# Antibody substitutions against SP70585_0254

The target was UPF0473 protein SP70585_0254 from Streptococcus pneumoniae.

Target sequence: MSHDHNHDHEERELITLVDEQGNETLFEILLTIDGKEEFGKNYVLLVPVNAEEDEDGQVEIQAYSFIENEDGTEGELQPIPEDSEDEWNMIEEVFNSFMEE

Starting antibody Fv, numbered sequentially along each chain: VH: QVQLVQSGAEVKKPGASVKVSCKASGYSLRAYAINWMRQAPGQGLEWMGWIIPLIDKTTYADKFQGRVTFTLDTSISTAYMELSRLRSDDTAVYYCARTSLITRSGGEFAIWGQGTLVTVSS VL: DVVMTQSPLSLPVTLGQPASISCRSSQSLLHFNGKNMLHWYLQKPGQSPQLLIYEASNRDSGVPDRFSGSGSGTDFTLKISRVEAEDVGVYYCMQSRFGPYTFGQGTKLEIK

Computed backbone of the complex, before any changes:
């Protein structure tokens, strides 16, 4: 079971995602999940920086999967199929456990 | 199973305050957005705002700004909505509902409380 | 605020016949993530609202397949292929694309 140390929030890991229109959105990496043994992939949970829900009604933690390349680098983020219940149940469980620390 | 159970009906006089509770069973509320709605008798639904503990954010619809307060007591998995300086047109059924923050969803309210009737009369 | 307009507001239907409810928004509900942030609820008499359809076309768990949702952008439709007695109540659309979240006025479905 992977163990993420809970660091001070001043220690931010940030990532920029670009949509189809070229709009950039800045996210904070909340945690990563090592799912290689069970699912053959890893996961990352993202929280938008400057959550401006007053204009955009969507404030959600986004989850993506990725697979390490053969050289050990991280592959491209992929959406997780909505009907992959096993993956989503695991992600929710890890997130809930993380929130209780 | 997952439930949101709200406190019982209240009768208040104009100028008073009311505090409605919304208790979750089965899961922590910290992983969710907790929404509050109301429905005046014979009327439609009106969103009042939300509290999102993960990002320490509370948002109130403009109509209620300055009169409503949302809080959360995570130790007992209970959210609260307090509405002050009550008027007769605040008579309504008040609902809590949760939105998952980490799902395949887009802000829908899948789980609702049973509603709390608040009657404001002189 | 985004205005949500439902039609019809009153919908008497014969048992076993189809029903269709329209919901129009004053702004596009298509989010940059590719999802339409439009949801349908049924409020049966004396009950809390219950989710039927999320993100325009996805049925919530346990919702019969006679319910279907369609549409994108500003025009959305809820269809019931064969109305049953248990479908009586008030149907609401809601948008979550912009804050504040807003509901349509409701469509009261009755068996005639």
């Amino acid at each position: 079971m992977s163990h993420d140390h809970n660091h001070d929030h001043e220690e931010r890991e940030l990532i920029t995602l670009v949509d189809e229109q070229g709009n950039e959105t800045l996210f904070e990496i909340l945690l990563t999940i090592d799912g290689k043994e069970e699912f053959g992939k890893n996961y990352v949970l993202l929280v938008p920086v400057n959550a401006e829900e007053d204009e955009d009604g969507q404030v959600e933690i986004q989850a993506y999967s990725f697979i390490e390349n053969e050289d050990g680098t991280e592959g491209e983020l992929q959406p997780i199929p909505e009907d992959s219940e096993d993956e989503w149940n695991m992600i929710e469980e890890v997130f809930n456990s993380f929130m209780e620390e | 199973q997952v439930q949101l159970v709200q406190s019982g009906a209240e009768v208040k006089k104009p100028g008073a305050s009311v505090k409605v509770s919304c208790k979750a069973s089965g899961y922590s509320l910290r992983a969710y957005a907790i929404n509050w709605m109301r429905q005046a008798p014979g009327q439609g639904l009106e969103w009042m705002g939300w509290i999102i503990p993960l990002i320490d954010k509370t948002t109130y619809a403009d109509k209620f700004q300055g009169r409503v307060t949302f809080t959360l007591d995570t130790s007992i998995s209970t959210a609260y909505m307090e509405l002050s300086r009550l008027r007769s047109d605040d008579t309504a059924v008040y609902y809590c509902a949760r939105t998952s923050l980490i799902t395949r969803s887009g802000g829908e309210f899948a789980i609702w409380g049973q509603g709390t009737l608040v009657t404001v009369s002189s | 605020d985004v205005v949500m307009t439902q039609s019809p507001l009153s919908l008497p239907v014969t048992l076993g016949q189809p029903a269709s409810i329209s919901c129009r928004s004053s702004q596009s509900l298509l989010h940059f993530n590719g999802k339409n942030m439009l949801h349908w609820y049924l409020q049966k008499p004396g009950q809390s609202p219950q989710l039927l359809i999320y993100e325009a076309s996805n049925r919530d768990s346990g919702v019969p397949d006679r319910f279907s949702g369609s549409g994108s952008g500003t025009d959305f439709t809820l269809k019931i292929s064969r109305v049953e007695a248990e479908d009586v109540g008030v149907y609401y659309c809601m948008q979550s694309r912009f804050g504040p979240y807003t509901f349509g006025q409701g469509t009261k479905l009755e068996i005639k």

All structures and binding effects here were computed, not measured.

## The CDR3 loops

Round 1. Heavy S100->K was worth a look, because it left predicted binding about level with the start. Serine had only grazed target E92, while lysine packed against it and formed a salt bridge. The cost of stripping water from both charges may have cancelled the benefit, and serine stayed.

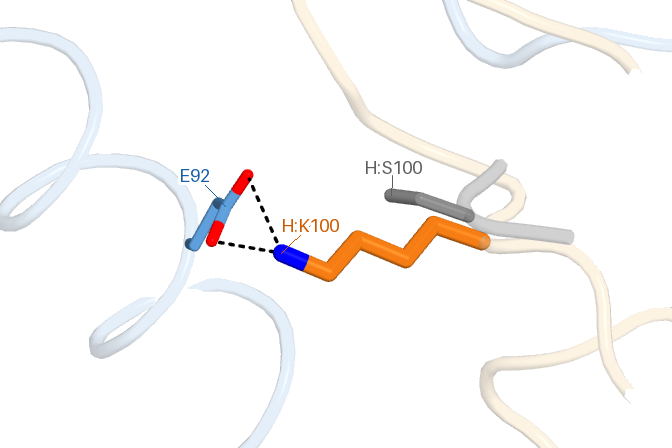
Heavy S100->K beside target E92, with the old side chain gray, the new one orange and target residues blue. In every panel, a dashed line is a polar contact in that particular model; the description keeps to bonds found in a majority of the models.

Round 2. The candidate was heavy I52->V + heavy R104->Y + heavy G106->N + light R97->H, and it was predicted to bind about as tightly as the start. Salt bridges to target E85 and D56 disappeared, while heavy N106 hydrogen-bonded to the target V59 backbone and light H97 to target D56. Gains may have offset losses, and nothing was kept.

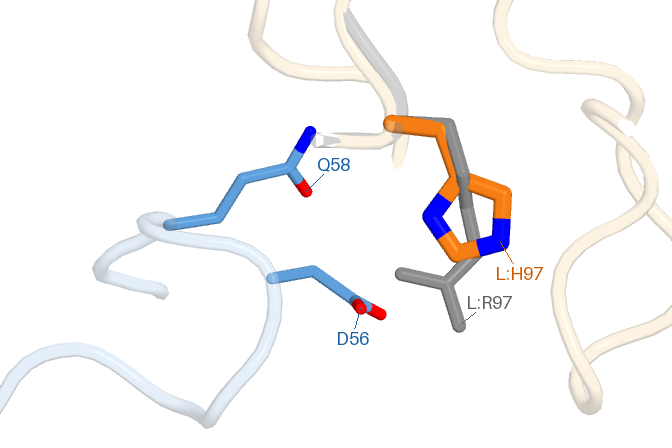
Light R97->H near target D56 and Q58, with the old binder overlaid on the new pose.

Round 3. Here was the call for heavy T103->Y + heavy F109->R: predicted binding was far up, making this the best design so far. Heavy T103 had only brushed target W88. In a shifted pose, tyrosine packed against target E60 and made a backbone-to-backbone hydrogen bond with target I61, a strand residue. Heavy position 109 had no steady contact before or after. The contacts pointed toward the tyrosine, but the two substitutions were not added separately.

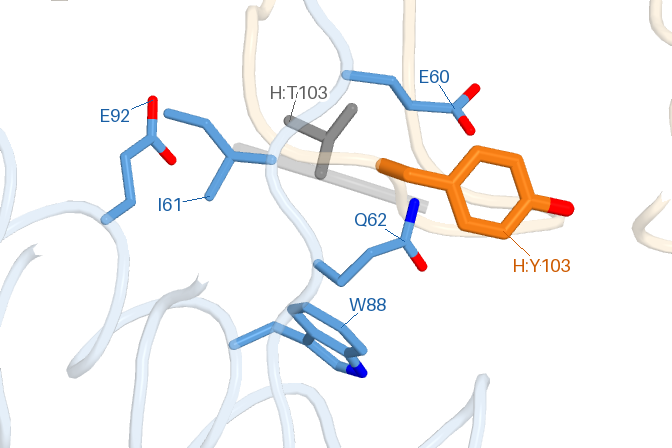
Heavy T103->Y with target E60, I61, Q62, W88 and E92.

## The light-chain side and neighboring loops

Round 4. The way I saw it, heavy P53->K + light F32->S + light R97->I + light F98->Q was a slight predicted gain, and all four were carried forward. None made more than glancing contact before or after. Heavy T59 and light G99 gained hydrogen bonds to target D56, so the benefit may have been indirect.

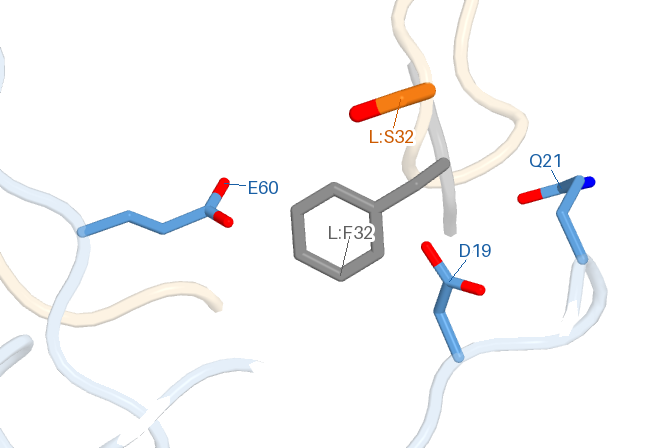
Light F32->S near target D19, Q21 and E60.

Round 5. Light G99->S merited a look, because it hardly moved predicted binding from the best design so far. Serine kept the backbone hydrogen bond to target D56 and added a bond to the target E55 backbone. Heavy Y32 lost its bonds to target E92 and N96, perhaps evening things out. Glycine stayed.

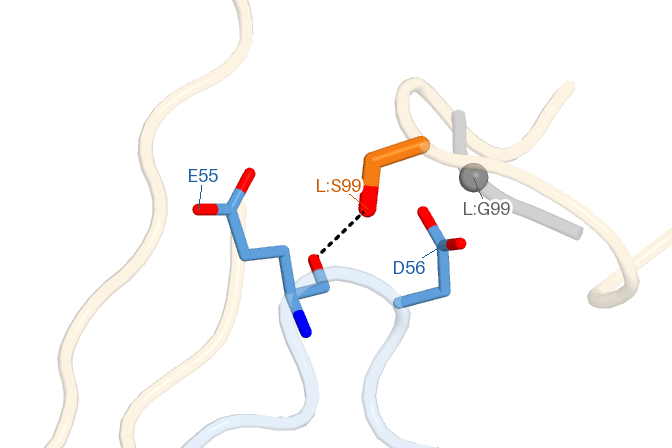
Light G99->S beside target E55 and D56.

Round 6. Under evaluation was heavy S105->K + heavy R109->N, modelled as a far looser binder than the best design so far and dropped. Serine's hydrogen bond to target E82 vanished, and lysine found no steady partner despite the acidic surface. Heavy R109 had barely reached target E85, though its charge may have helped at a distance. Either substitution could have been responsible.

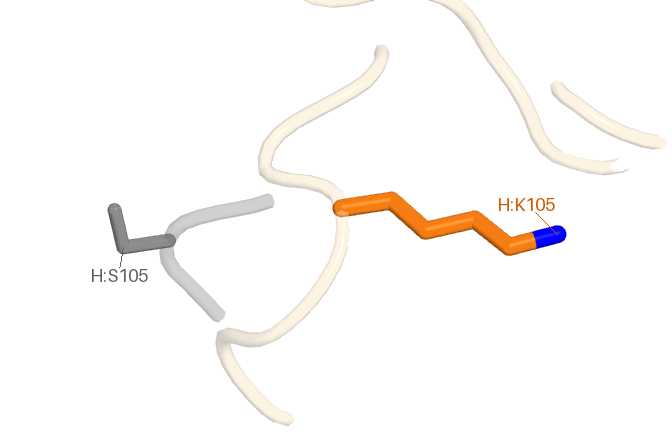
Heavy S105->K, with the old binder overlaid on the new pose and no target residue close enough to draw.

Round 7. The call for light N33->D: predicted binding was up, giving a new best design so far. Asparagine had skimmed target E60, and aspartate only skimmed target E20, which did not explain the gain. Nearby light H31 acquired a hydrogen bond to target E60, so the loop may have settled more favorably.

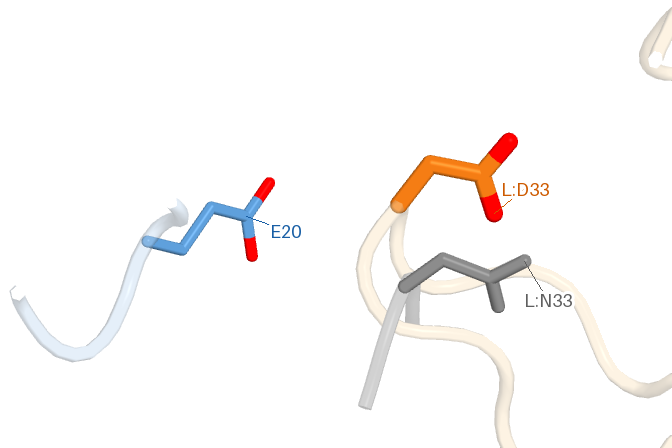
Light N33->D near target E20, with the old binder overlaid on the new pose.

## The heavy-chain contact surface

Round 8. To my eye, heavy K57->N + heavy I102->R + heavy R104->L + heavy S105->R was a large predicted loss, and it was discarded. The complex could not be modelled reliably, leaving the new contacts unknown. Heavy I102 had packed against target I61 and F95, a hydrophobic patch likely to suit arginine poorly, and leucine could not replace the salt bridge from heavy R104 to target E85. Neither explanation was isolated.

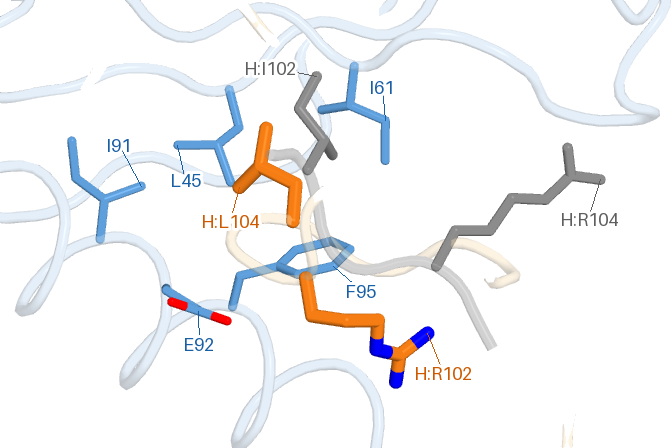
Heavy R104->L + heavy I102->R near target L45, I61, I91, E92 and F95, with the old binder overlaid on the new pose.

Round 9. Heavy I55->F + heavy R104->Y deserved a look, because it severely impaired predicted binding. No dependable pose emerged, and the pair was dropped. Heavy I55 had fitted against target A51, E52, G57 and V59, where a rigid ring might have sat awkwardly, while tyrosine removed the charge facing target E85.

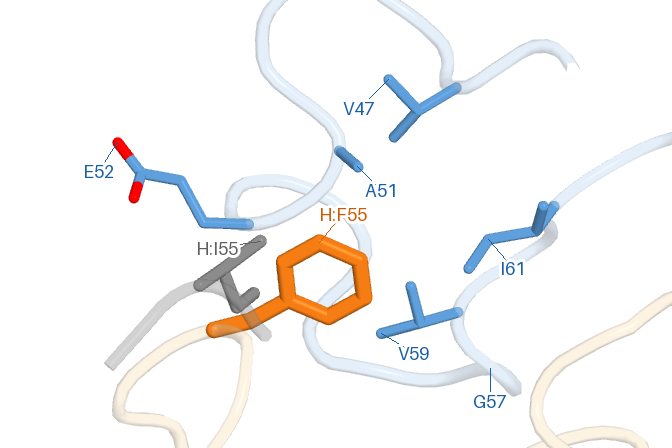
Heavy I55->F among target V47, A51, E52, G57, V59 and I61.

Round 10. The candidate was heavy R104->H + light G99->N, predicted to bind far more loosely than the best design so far. Histidine retained contact with target W88 and the E82 backbone but lost the salt bridge to target E85. Light position 99 traded a hydrogen bond to target Q58 for contacts with target D56 and G57. Lost charge or lost glycine flexibility could have mattered, and neither substitution was kept.

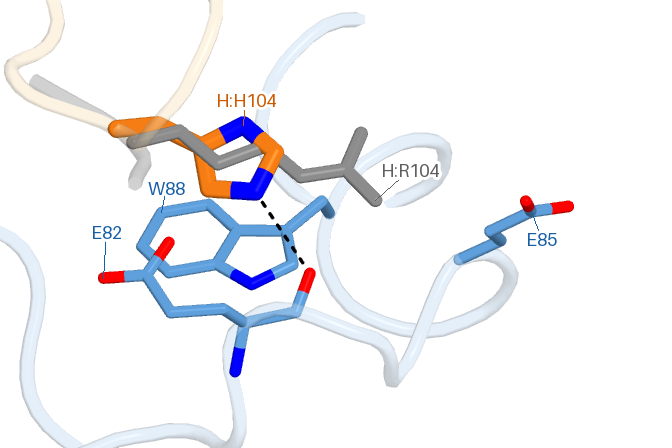
Heavy R104->H beside target E82, E85 and W88.

Round 11. Here was the call for heavy R30->G + heavy I52->S + heavy I55->Y + heavy L101->T: predicted binding was far down. The original residues had touched target M99, V59, the A51 region and the I61 backbone, respectively. With no trustworthy pose, it was unclear which contacts failed, and the set was dropped.

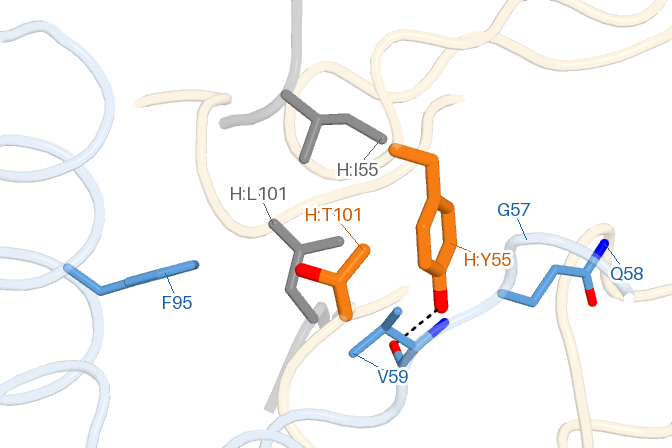
Heavy I55->Y + heavy L101->T near target G57, Q58, V59 and F95, with the old binder overlaid on the new pose.

Round 12. As I saw it, heavy Y103->M was a large predicted loss. Tyrosine had lain against target E60 while its backbone paired with target I61, and methionine gave no reliable pose. Since methionine offers the same backbone groups, the ring probably helped hold that pairing in place. Tyrosine stayed.

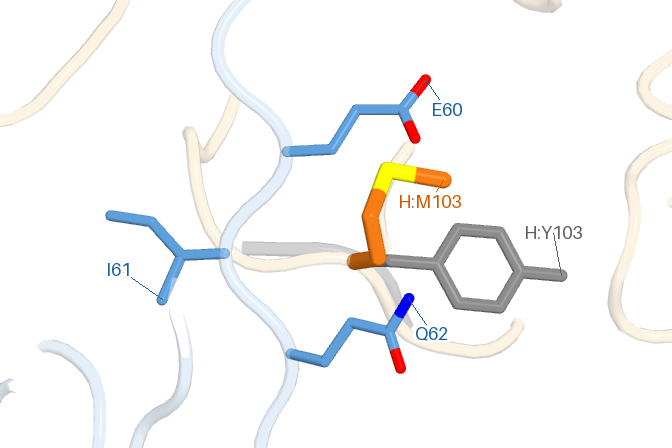
Heavy Y103->M beside target E60, I61 and Q62.

Round 13. Heavy R104->Y alone was worth a look, because it impaired predicted binding. Tyrosine still packed against target W88 and gained a hydrogen bond to target E92, but gave up the target's E85 salt bridge and E82 backbone bond. Arginine stayed, its charge and reach apparently suiting this site. Round 2 had absorbed the same substitution, though with other changes and in an earlier design.

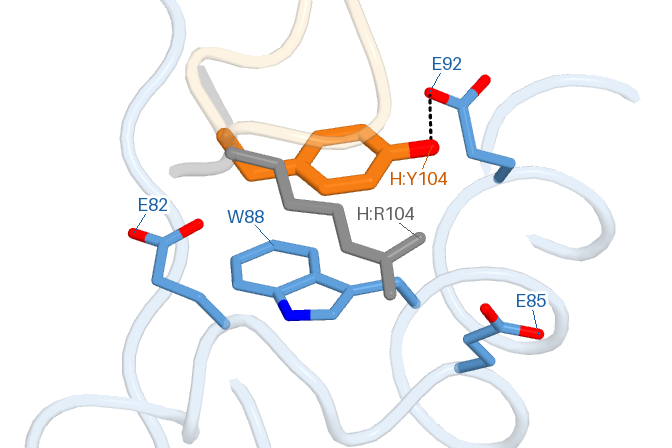
Heavy R104->Y with target E82, E85, W88 and E92.

## CDR-H2 and the interface rim

Round 14. Under evaluation was heavy W50->T, modelled as a looser binder than the best design so far. Tryptophan had hydrogen-bonded to the target D56 backbone and covered target G57 and Q58. Threonine made no lasting contact, probably being too short to reach that loop, and was not kept.

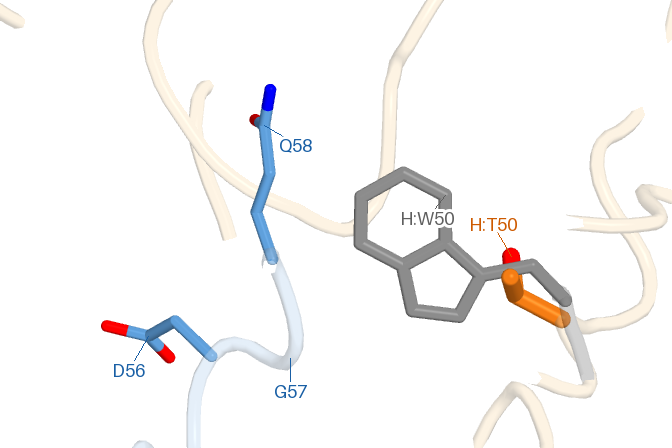
Heavy W50->T near target D56, G57 and Q58.

Round 15. The call for heavy L54->W: predicted binding was down, so leucine stayed. Tryptophan preserved the packing against target I61 and M99 and also reached target L30 and V47. However, CDR-H1 lost contacts with target N96, M99 and E100, suggesting that the extra bulk disturbed the neighboring loop's fit.

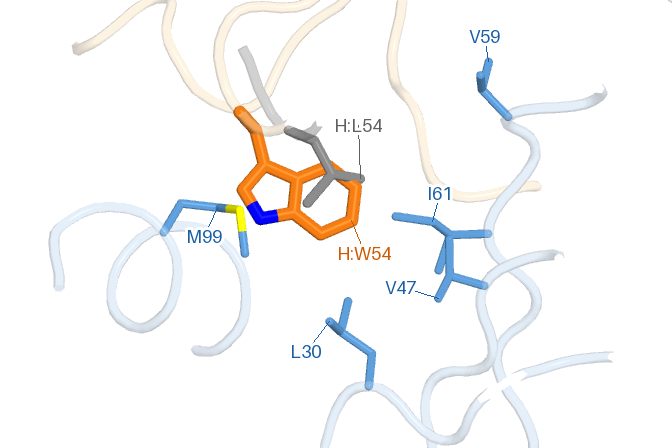
Heavy L54->W among target L30, V47, V59, I61 and M99.

Round 16. The way I saw it, heavy R30->G + heavy I55->Y was a non-event for predicted binding, and it was not adopted. Glycine surrendered most contact with target M99, while tyrosine kept much of isoleucine's packing, reached target V47 and hydrogen-bonded to the target V59 backbone. These effects may have cancelled. By comparison, round 11's loss seemed to require heavy I52->S, heavy L101->T or both.

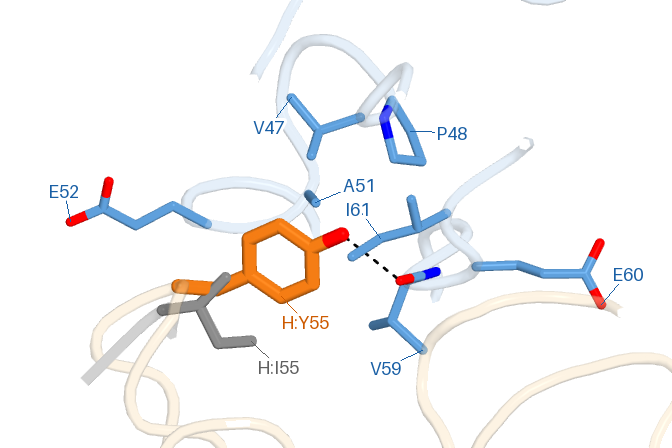
Heavy I55->Y with target residues including V47, A51, E52 and V59.

Round 17. The candidate was heavy S105->H + light S32->R, predicted to bind more loosely than the best design so far and dropped. Histidine retained the hydrogen bond to target E82. Arginine, replacing a serine with little contact, packed against target D19 and formed a salt bridge with target E60. Those contacts did not explain the decline, though heavy W50 and heavy T59 both lost bonds to the target D56 backbone.

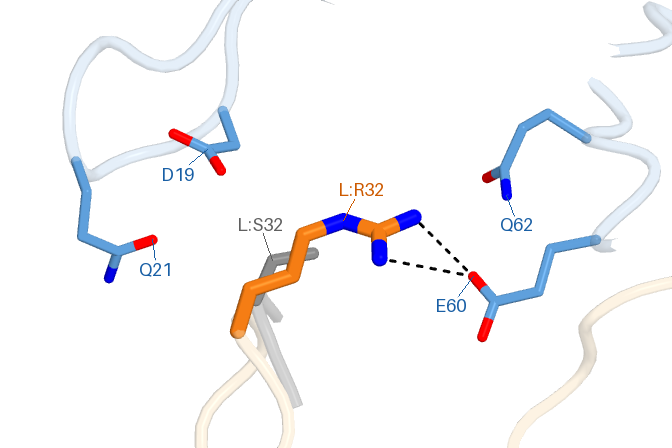
Light S32->R near target D19, Q21, E60 and Q62.

## The whole interface

The best design overall combined rounds 3, 4 and 7: heavy P53->K + heavy T103->Y + heavy F109->R + light F32->S + light N33->D + light R97->I + light F98->Q. It had a confidently modelled interface and was predicted to bind far better than the start.

Its sequence: VH: QVQLVQSGAEVKKPGASVKVSCKASGYSLRAYAINWMRQAPGQGLEWMGWIIKLIDKTTYADKFQGRVTFTLDTSISTAYMELSRLRSDDTAVYYCARTSLIYRSGGERAIWGQGTLVTVSS VL: DVVMTQSPLSLPVTLGQPASISCRSSQSLLHSDGKNMLHWYLQKPGQSPQLLIYEASNRDSGVPDRFSGSGSGTDFTLKISRVEAEDVGVYYCMQSIQGPYTFGQGTKLEIK

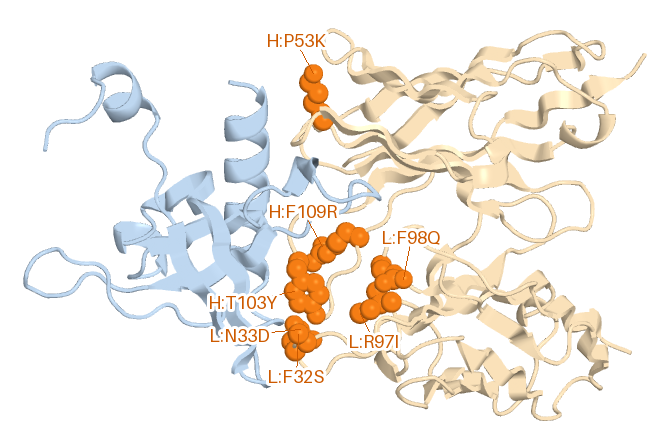
The whole final complex, with the target pale blue, the binder pale orange and side chains that differ from the start as orange spheres.

The predictions favored a CDR-H3 that paired with the target I61 backbone through heavy L101 and heavy Y103, with the aromatic ring against target E60 and hydrophobic heavy I102 against target I61 and F95. They preferred arginine at heavy 104, spanning target E82, E85 and W88. Small, polar heavy S105 also bonded to target E82, although it was never varied alone.

In CDR-H2, they favored a large aromatic at heavy 50 over the target's D56 to Q58 loop, and a medium-sized hydrophobic residue at heavy 54 against target I61 and M99. They argued against shrinking heavy W50, enlarging heavy L54, removing the ring of heavy Y103 or neutralizing heavy R104. Even on this acidic target, an extra salt bridge did not ensure tighter predicted binding.